The target is a YCII-related domain-containing protein.

Target sequence: MGISPVAFAVELTFRDARQVRRSIHLAHREYWRPLAEQGVLVGTGPWADGSGVLLICQVPDEAAARDLVRGDPYVRSQSVAEVRIRQWHVLLGVPEGERVPGMVRPRDGQSAEAARSREPLTPHEHRIALMMLEGMTNRQIAEHFSVSTRAVELHITRIYRKLDIGRRAQLAAAMPWGQRSYL

Starting nanobody, numbered sequentially along the chain: DVQLVESGGGLVQAGGSLRLSCAASGFTIRNSMMYWGRQAPGKGREWVSGIIVVVGITAYASSVKGRFTISRDNAKNTLYLQMNNLKPEDTALYYCAKPKGRGGFNNFNEDSLYWGQGTQVTVSS

Computed backbone of the complex, before any changes:
């Protein structure tokens, strides 16, 4: 019943970055500042070559993302040659992992069952879970670690129990954002 | 203290309309995102609509898009849901909600939101 995390990656490409006035850069930051404070904007910054900016937005659909972008001073001042918007499913944390929704609020809203279900994955279990998220089969994982498929299945059973899920399709949503590691 | 008090529910014939209100206190709605959710008998709570109040950008569940309109009056610190062309499947307890923290629209979990008490909407055939 709950809504899975949804984000949109917005790329704004400048017509000519050298011609964008400082006042427009400042207006852009002031437009997004309150949205960042509310968690609507996860982050923004220019590409290293200065050709444009990336904005990561947490909104429920593409129409909402387009409406936000339409209000951006870069867009309104006709400084942008191209707007590209793509839906993005967050698998690994951005700095907001420190404020994982529902985990940063006071204890008053927490249940004993939620606390109990948070036993962490071991490093080995974590590696297996990441391989599962990458689409590897149990056989492929077993081959990687030079173990039996049954050994992998036992680890997966533990992973499911620790994450309080019943099937593989639930894994991405169940992995804590701030506890994931890159490989 | 954050308080959300819903009103405007009632019994209405299919095809009819209702306007729900949510009076907010303990915070300024302009500084928050605001949501409407609902809970049908025997079901979990589902997201219905949301608004990023500071910019007036709205979003709707597919089941209500085109029929429901979320709005607000910042001076009265009040959120509204105009419900048109009501159907029996819209029968539910309707709740106003706001995030406890920086959740954006992507966190409609009961533990991450402040909720009101709800107002009952019943749509008869």
């Amino acid at each position: 019943m709950g809504i899975s995390p949804v984000a949109f990656a917005v790329e704004l490409t400048f017509r000519d970055a050298r011609q964008v006035r400082r006042s427009i850069h400042l207006a852009h930051r002031e437009y997004w500042r309150p949205l960042a404070e509310q968690g609507v904007l996860v982050g923004t910054g220019p590409w290293a070559d200065g050709s444009g900016v990336l904005l990561i937005c947490q909104v429920p659909d593409e129409a909402a993302a387009r409406d936000l972008v339409r209000g951006d001073p870069y867009v309104r001042s006709q400084s942008v040659a191209e707007v590209r918007i793509r839906q993005w499913h967050v698998l690994l944390g951005v700095p907001e992992g420190e404020r994982v929704p529902g985990m940063v609020r006071p204890r008053d809203g927490q249940s004993a069952e939620a606390a109990r279900s948070r036993e962490p994955l071991t490093p080995h279990e974590h590696r297996i879970a990441l391989m599962m998220l990458e689409g590897m089969t149990n056989r492929q994982i077993a081959e990687h670690f030079s173990v039996s498929t049954r050994a992998v299945e036992l680890h997966i059973t533990r992973i499911y129990r620790k994450l309080d899920i019943g099937r593989r399709a639930q894994l991405a949503a169940a992995m804590p954002w701030g506890q994931r590691s890159y490989l | 203290d954050v308080q959300l008090v819903e009103s405007g529910g009632g019994l209405v014939q299919a095809g009819g309309s209702l306007r729900l209100s949510c009076a907010a206190s303990g915070f300024t709605i302009r500084n928050s995102m605001m949501y409407w959710g609902r809970q049908a008998p025997g079901k979990g709570r589902e997201w219905v609509s949301g608004i990023i109040v500071v910019v007036g950008i709205t979003a709707y569940a597919s089941s209500v898009k085109g029929r429901f309109t979320i709005s607000r009056d910042n001076a009265k610190n009040t959120l509204y849901l105009q419900m048109n062309n009501l159907k029996p499947e819209d029968t539910a307890l309707y709740y106003c909600a706001k995030p406890k923290g920086r959740g954006g629209f992507n966190n409609f979990n009961e533990d991450s939101l402040y909720w009101g008490q709800g107002t009952q909407v019943t749509v008869s055939s």

Every structure and every effect on binding described here is computed rather than measured.

## Variant 1: F105->L and D111->N

The predicted affinity of the variant carrying F105->L and D111->N sinks below that of its parent, the starting design. Both swaps lie in CDR3, where one removes an aromatic ring and the other a negative charge. Neither design can be placed reliably on the target, so contacts cannot explain the decline, and the effects of the two swaps cannot be separated. The starting design remains the parent.

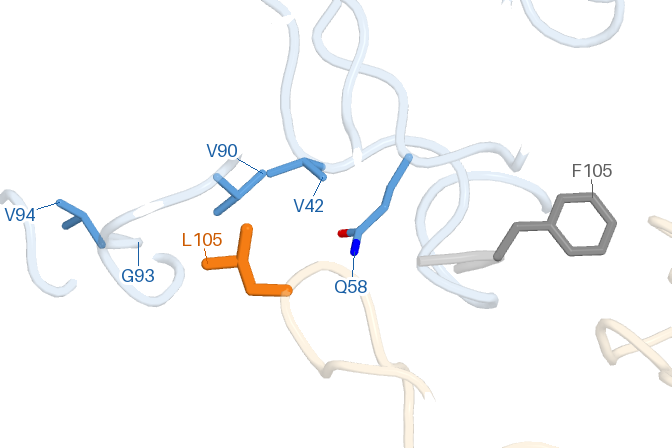
F105->L is shown near target V42, Q58 and V94, with the parent laid onto the variant's pose, the old side chain in gray, the new in orange and target residues in blue. Dashes in these pictures mark polar contacts in a single prediction; the text follows the consensus of the predictions, so the two can differ.

## Variant 2: I57->V

The next swap is I57->V, in CDR2, and it is predicted to help binding. Whereas the parent has no dependable position on the target, the variant settles with V57 against the helical target residues A64, D67 and L68. Valine keeps the branched, hydrophobic character of isoleucine with one carbon fewer, which may let the loop sit closer to this helix. This variant becomes the parent.

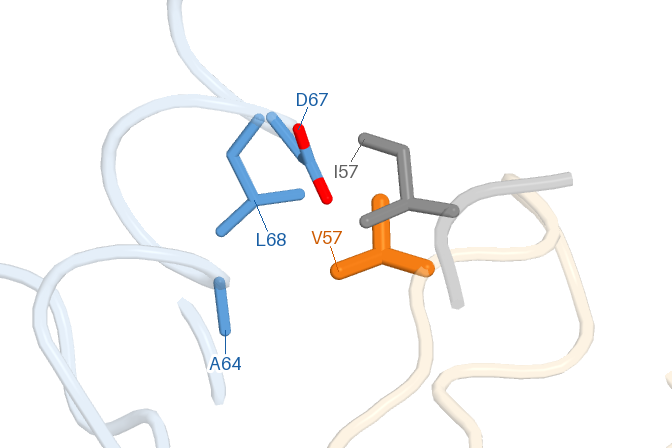
I57->V is shown beside target A64, D67 and L68.

## Variant 3: M33->F

The modelled grip of the M33->F variant on the target loosens greatly. In the parent, this CDR1 methionine rests on target V40; with phenylalanine, no convincing complex forms. A rigid ring may be unable to fit a space to which the slender, flexible methionine adapts. M33 is retained.

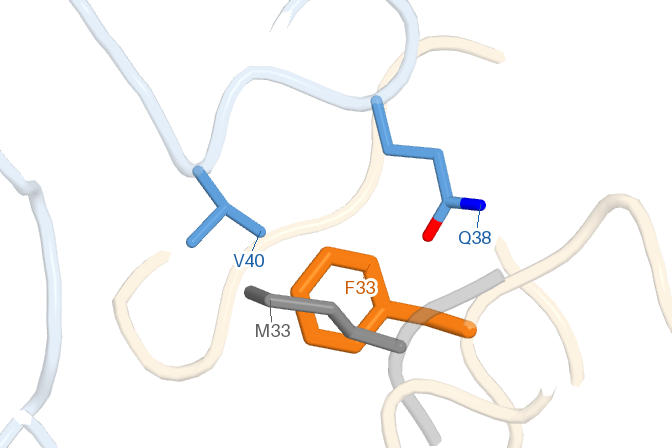
M33->F is shown beside target Q38 and V40.

## Variant 4: S32->L

With S32->L, the expected affinity falls below the parent's. S32, also in CDR1, only grazes target Q38, and the variant has no well-defined binding position. So faint a contact explains little, although leucine may be too bulky or too nonpolar for this part of the loop. The parent is unchanged.

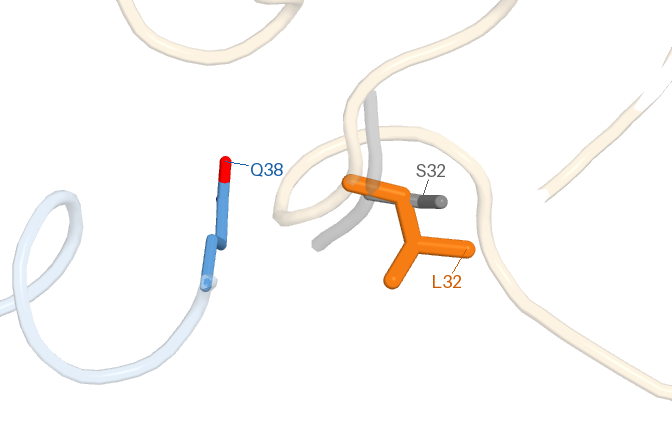
S32->L is shown near target Q38, with the variant laid onto the parent's pose.

## Variant 5: I52->V

Consider I52->V, in CDR2, which is predicted to hurt binding. The parent's isoleucine lies against target V40 and L68, and shortening it leaves the nanobody's placement uncertain. The extra carbon plausibly helps to fill the space between these hydrophobic residues. The swap favored at binder position 57 is thus disfavored at 52, and I52 stays.

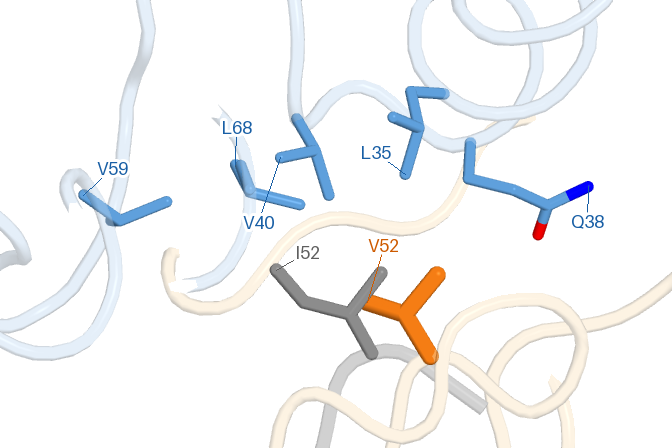
I52->V is shown among target L35, Q38, V40, V59 and L68.

## Variant 6: V55->T

The computed grip of the V55->T variant neither tightens nor loosens appreciably. Threonine resembles valine in shape, and at this CDR2 position it preserves the contacts with target Y31 and L35 while also reaching L68.

Elsewhere, binder M33 gains contact with target Q38, and binder V54 loses target P34. Binder N106 gives up its hydrogen bond to target Q58, instead lying against target V59 and bonding to its backbone. These gains and losses may roughly cancel. The swap is not carried forward.

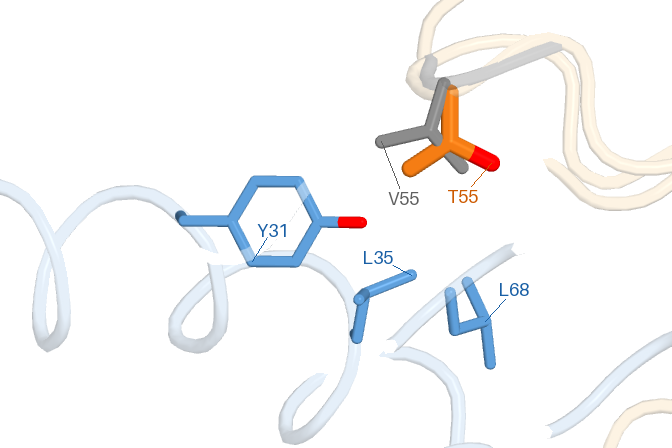
V55->T is shown beside target Y31, L35 and L68, with the parent laid onto the variant's pose.

## Variant 7: F105->V

The predicted affinity of the F105->V variant sinks far below the parent's. In the parent, this CDR3 ring lies across target V59 and P60, where a strand gives way to a loop. The variant finds no reliable position, perhaps because valine is too short to cover that nonpolar surface. F105 is kept.

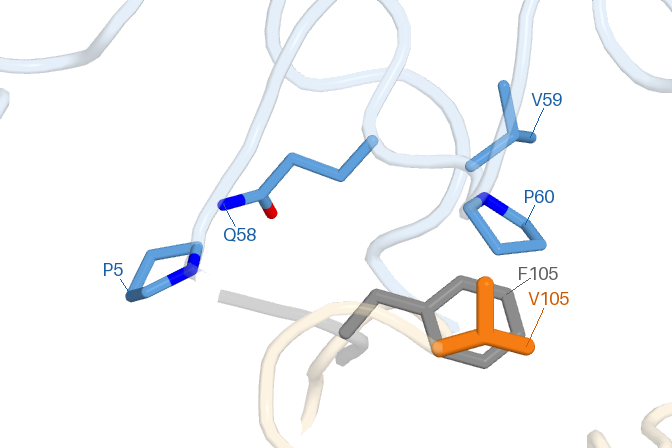
F105->V is shown beside target P5, Q58, V59 and P60.

## Variant 8: N106->G

The neighboring CDR3 swap, N106->G, is predicted to help binding greatly. Asparagine lies against target Q58 and forms a hydrogen bond with it, whereas glycine merely brushes target I3, S4, P5 and P60. New contacts appear elsewhere, however: binder F105 reaches target A64, binder N107 meets target P5, and binder M33 meets target Q38.

Glycine takes up little room and permits unusual backbone angles, so it may let CDR3 seat itself better, a benefit that would outweigh the lost hydrogen bond. This variant becomes the parent.

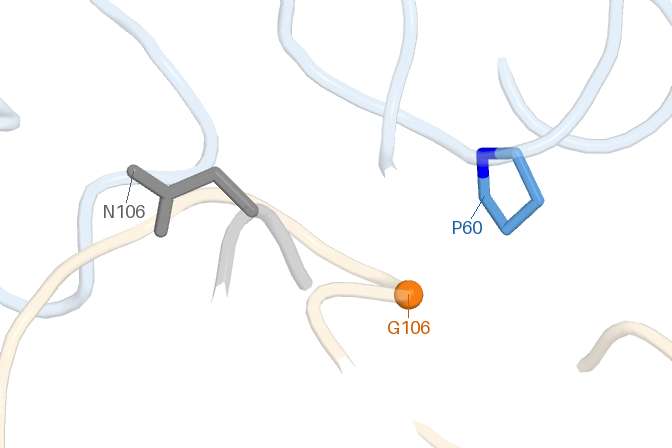
N106->G is shown near target P60, with the parent laid onto the variant's pose.

## Variant 9: M33->G

With M33->G, the modelled grip loosens sharply. The swap removes the side chain that rests on target Q38 and V40 in the parent, and the complex is no longer well defined. Glycine probably leaves a gap and may also make CDR1 more mobile. Together with the phenylalanine result, this suggests that the space must be filled, and by a suitable shape. The parent stands.

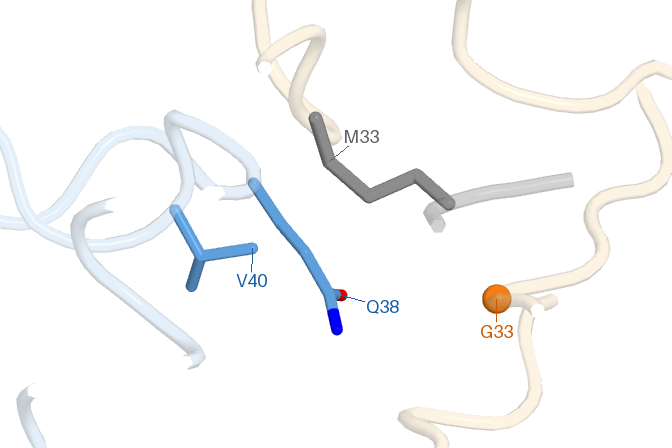
M33->G is shown beside target Q38 and V40.

## Variant 10: F105->Y

The F105->Y variant's expected affinity drops far below the parent's. F105 contacts target V59, P60 and A64, and its backbone forms a hydrogen bond with that of target Q58. Tyrosine still covers V59 and P60 but loses both A64 and the hydrogen bond, while binder N107 parts from target P5. The added hydroxyl may be hard to accommodate, nudging the loop out of alignment. Phenylalanine is retained.

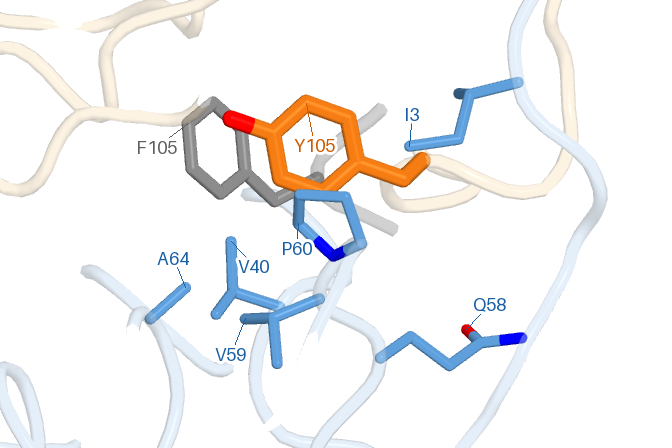
F105->Y is shown among target I3, V40, Q58, V59, P60 and A64.

## Variant 11: V57->K and G104->W

Taken together, V57->K and G104->W are predicted to hurt binding severely. In the parent, V57 sits against target A64, D67 and L68, and G104 in CDR3 makes a backbone-to-backbone hydrogen bond with target G39. The variant cannot be placed with confidence.

Lysine may be too long and polar for its site despite the nearby target D67, and tryptophan may obstruct the close approach of the two backbones. Either or both could be responsible, and neither is kept.

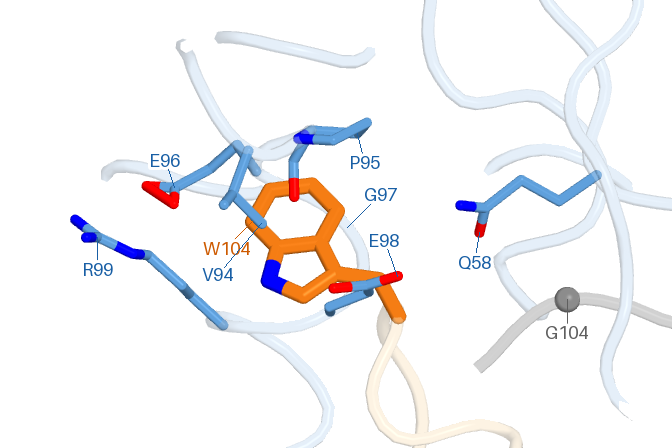
G104->W is shown near target Q58 and V94 through R99, with the variant laid onto the parent's pose.

## Variant 12: I52->Q

The computed grip of the I52->Q variant loosens markedly. Isoleucine's contacts with target V40 and L68 give way to an uncertain placement. Glutamine's amide would probably find few hydrogen-bonding partners on this patch, which could explain why it fares worse than valine, a shorter but still hydrophobic replacement. I52 remains in the parent.

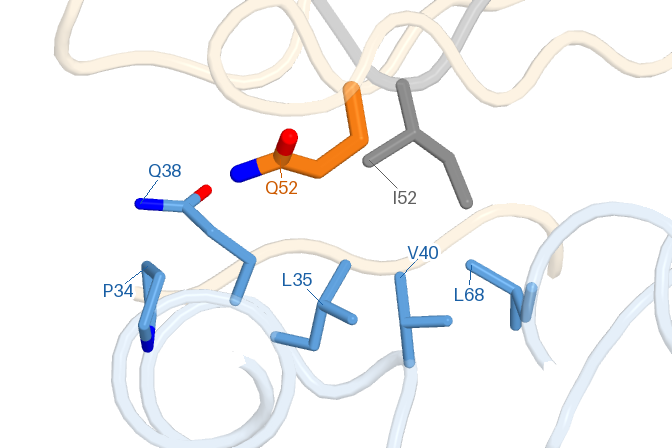
I52->Q is shown among target P34, L35, Q38, V40 and L68.

## Variant 13: M33->H

For M33->H, the predicted affinity falls far below the parent's. Histidine only skims target Q38 and V40, against which methionine sits closely. Binder I52 and V53 gain contacts with target L35 and Q38, respectively, but binder N31 loses its backbone hydrogen bond to target Q38, and binder A59 and F105 lose target P60 and A64.

Like phenylalanine and glycine, histidine seems unable to reproduce the flexible, nonpolar reach of methionine. The swap is discarded.

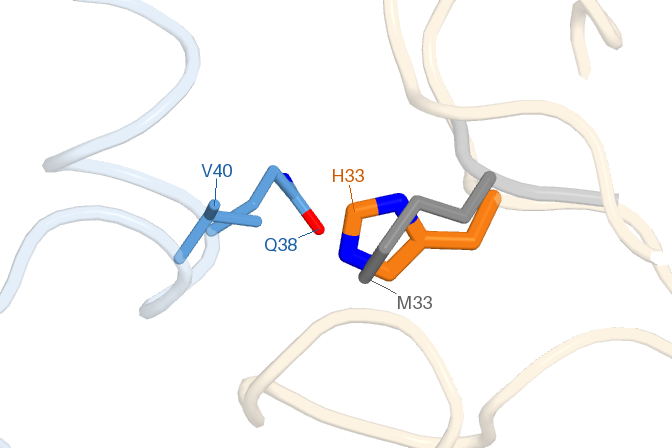
M33->H is shown beside target Q38 and V40.

## Variant 14: A59->V and G101->Y

The pairing of A59->V in CDR2 with G101->Y in CDR3 is predicted to help binding. Binder V59 rests on target P60, as alanine does, and may cover it more fully. Binder Y101 reaches target V104, whereas glycine has no lasting contact.

Binder G106 also gains a backbone-to-backbone hydrogen bond with target S4. A similar bond between binder R45 and target M1 disappears, as do the contacts of binder M33 with target Q38 and binder F105 with target A64. Added nonpolar contact may account for the net gain, but neither swap can be credited alone. Both pass into the new parent.

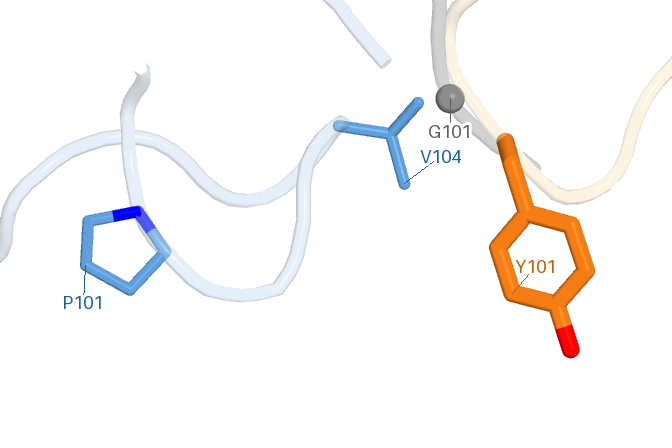
G101->Y is shown beside target P101 and V104.

## Variant 15: R102->L

The modelled grip of the R102->L variant loosens. This CDR3 arginine lies along target E37 and Q38 and donates a hydrogen bond to the E37 backbone. Leucine keeps only the Q38 contact, and the nanobody shifts on the target. A long, positively charged donor probably suits this acidic helix end better than a hydrocarbon side chain does. R102 is retained.

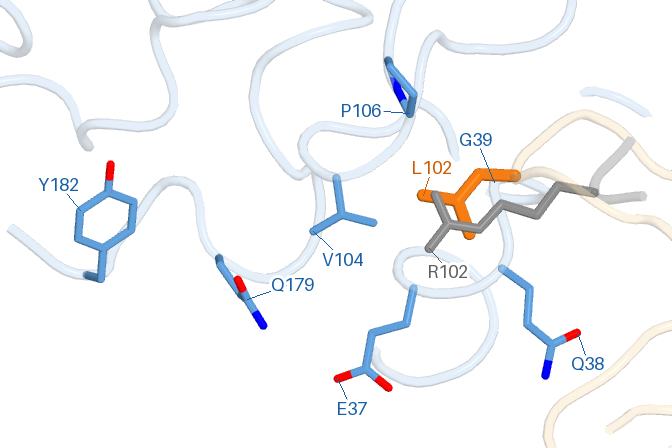
R102->L is shown with target residues including E37, Q38, G39 and V104.

## Variant 16: V54->I and F105->W

With V54->I and F105->W, the expected affinity sinks far below the parent's. Binder I54, in CDR2, touches target P34 just as valine does. Binder W105 still covers target V59 and P60 but lacks the backbone hydrogen bond to target Q58. The nanobody moves, losing the bond between its G106 and target S4 and the contact between its N107 and target P5.

The resemblance to the tyrosine variant suggests that a larger ring disturbs CDR3, although a contribution from V54->I cannot be excluded. Neither swap is adopted.

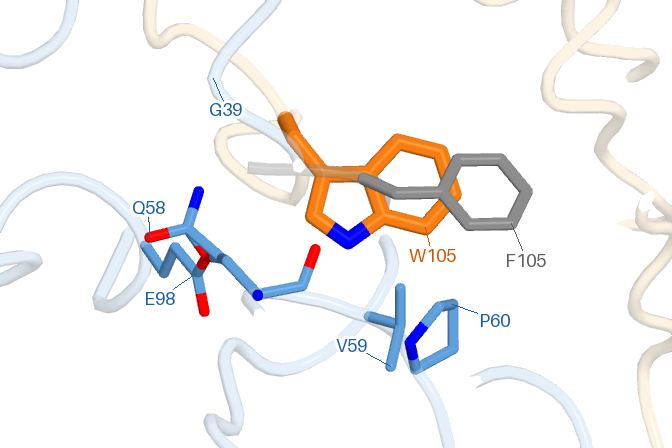
F105->W is shown near target G39, Q58, V59 and P60, with the parent laid onto the variant's pose.

## The preferred design and its interface

The best design of the series is variant 14, which carries I57->V, A59->V, G101->Y and N106->G. It is predicted to bind far better than the starting design, and its interface is modelled with confidence.

Final sequence: DVQLVESGGGLVQAGGSLRLSCAASGFTIRNSMMYWGRQAPGKGREWVSGIIVVVGVTVYASSVKGRFTISRDNAKNTLYLQMNNLKPEDTALYYCAKPKYRGGFGNFNEDSLYWGQGTQVTVSS

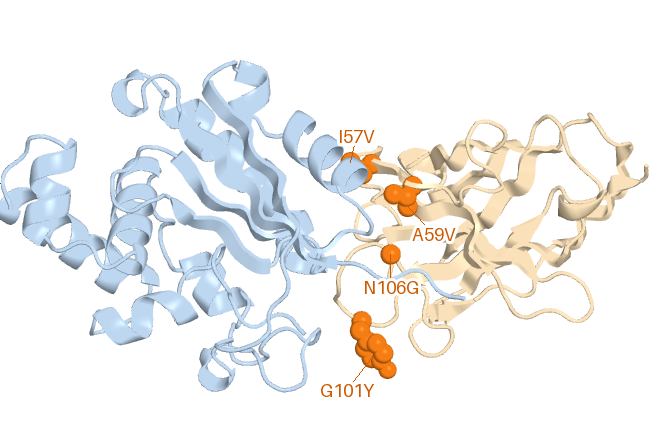
The whole final complex is shown with the target in pale blue, the binder in pale orange and the side chains that differ from the start as orange spheres.

In CDR1 and CDR2, the predictions favor nonpolar side chains of closely matched size: flexible M33 and branched I52 against target V40, and compact V57 against the target helix bearing A64, D67 and L68. Binder position 55, beside target Y31 and L35, accepts valine or threonine. Binder V59 and Y101, on target P60 and V104, are favored as a pair.

In CDR3, the predictions favor a loop that approaches closely enough for its backbone to bond with the target's. Binder G103, F105, G106 and F108 pair in this way with target Q38, Q58, S4 and I3, respectively. The preferred residues are phenylalanine at 105 over target V59 and P60, glycine at 106, and arginine at 102 beside target E37.

The changes to avoid, on these predictions, are a ring or a missing side chain at binder position 33, leucine at 32, a shorter or polar residue at 52, the loss of arginine at 102, and a side chain either smaller or larger than phenylalanine at 105.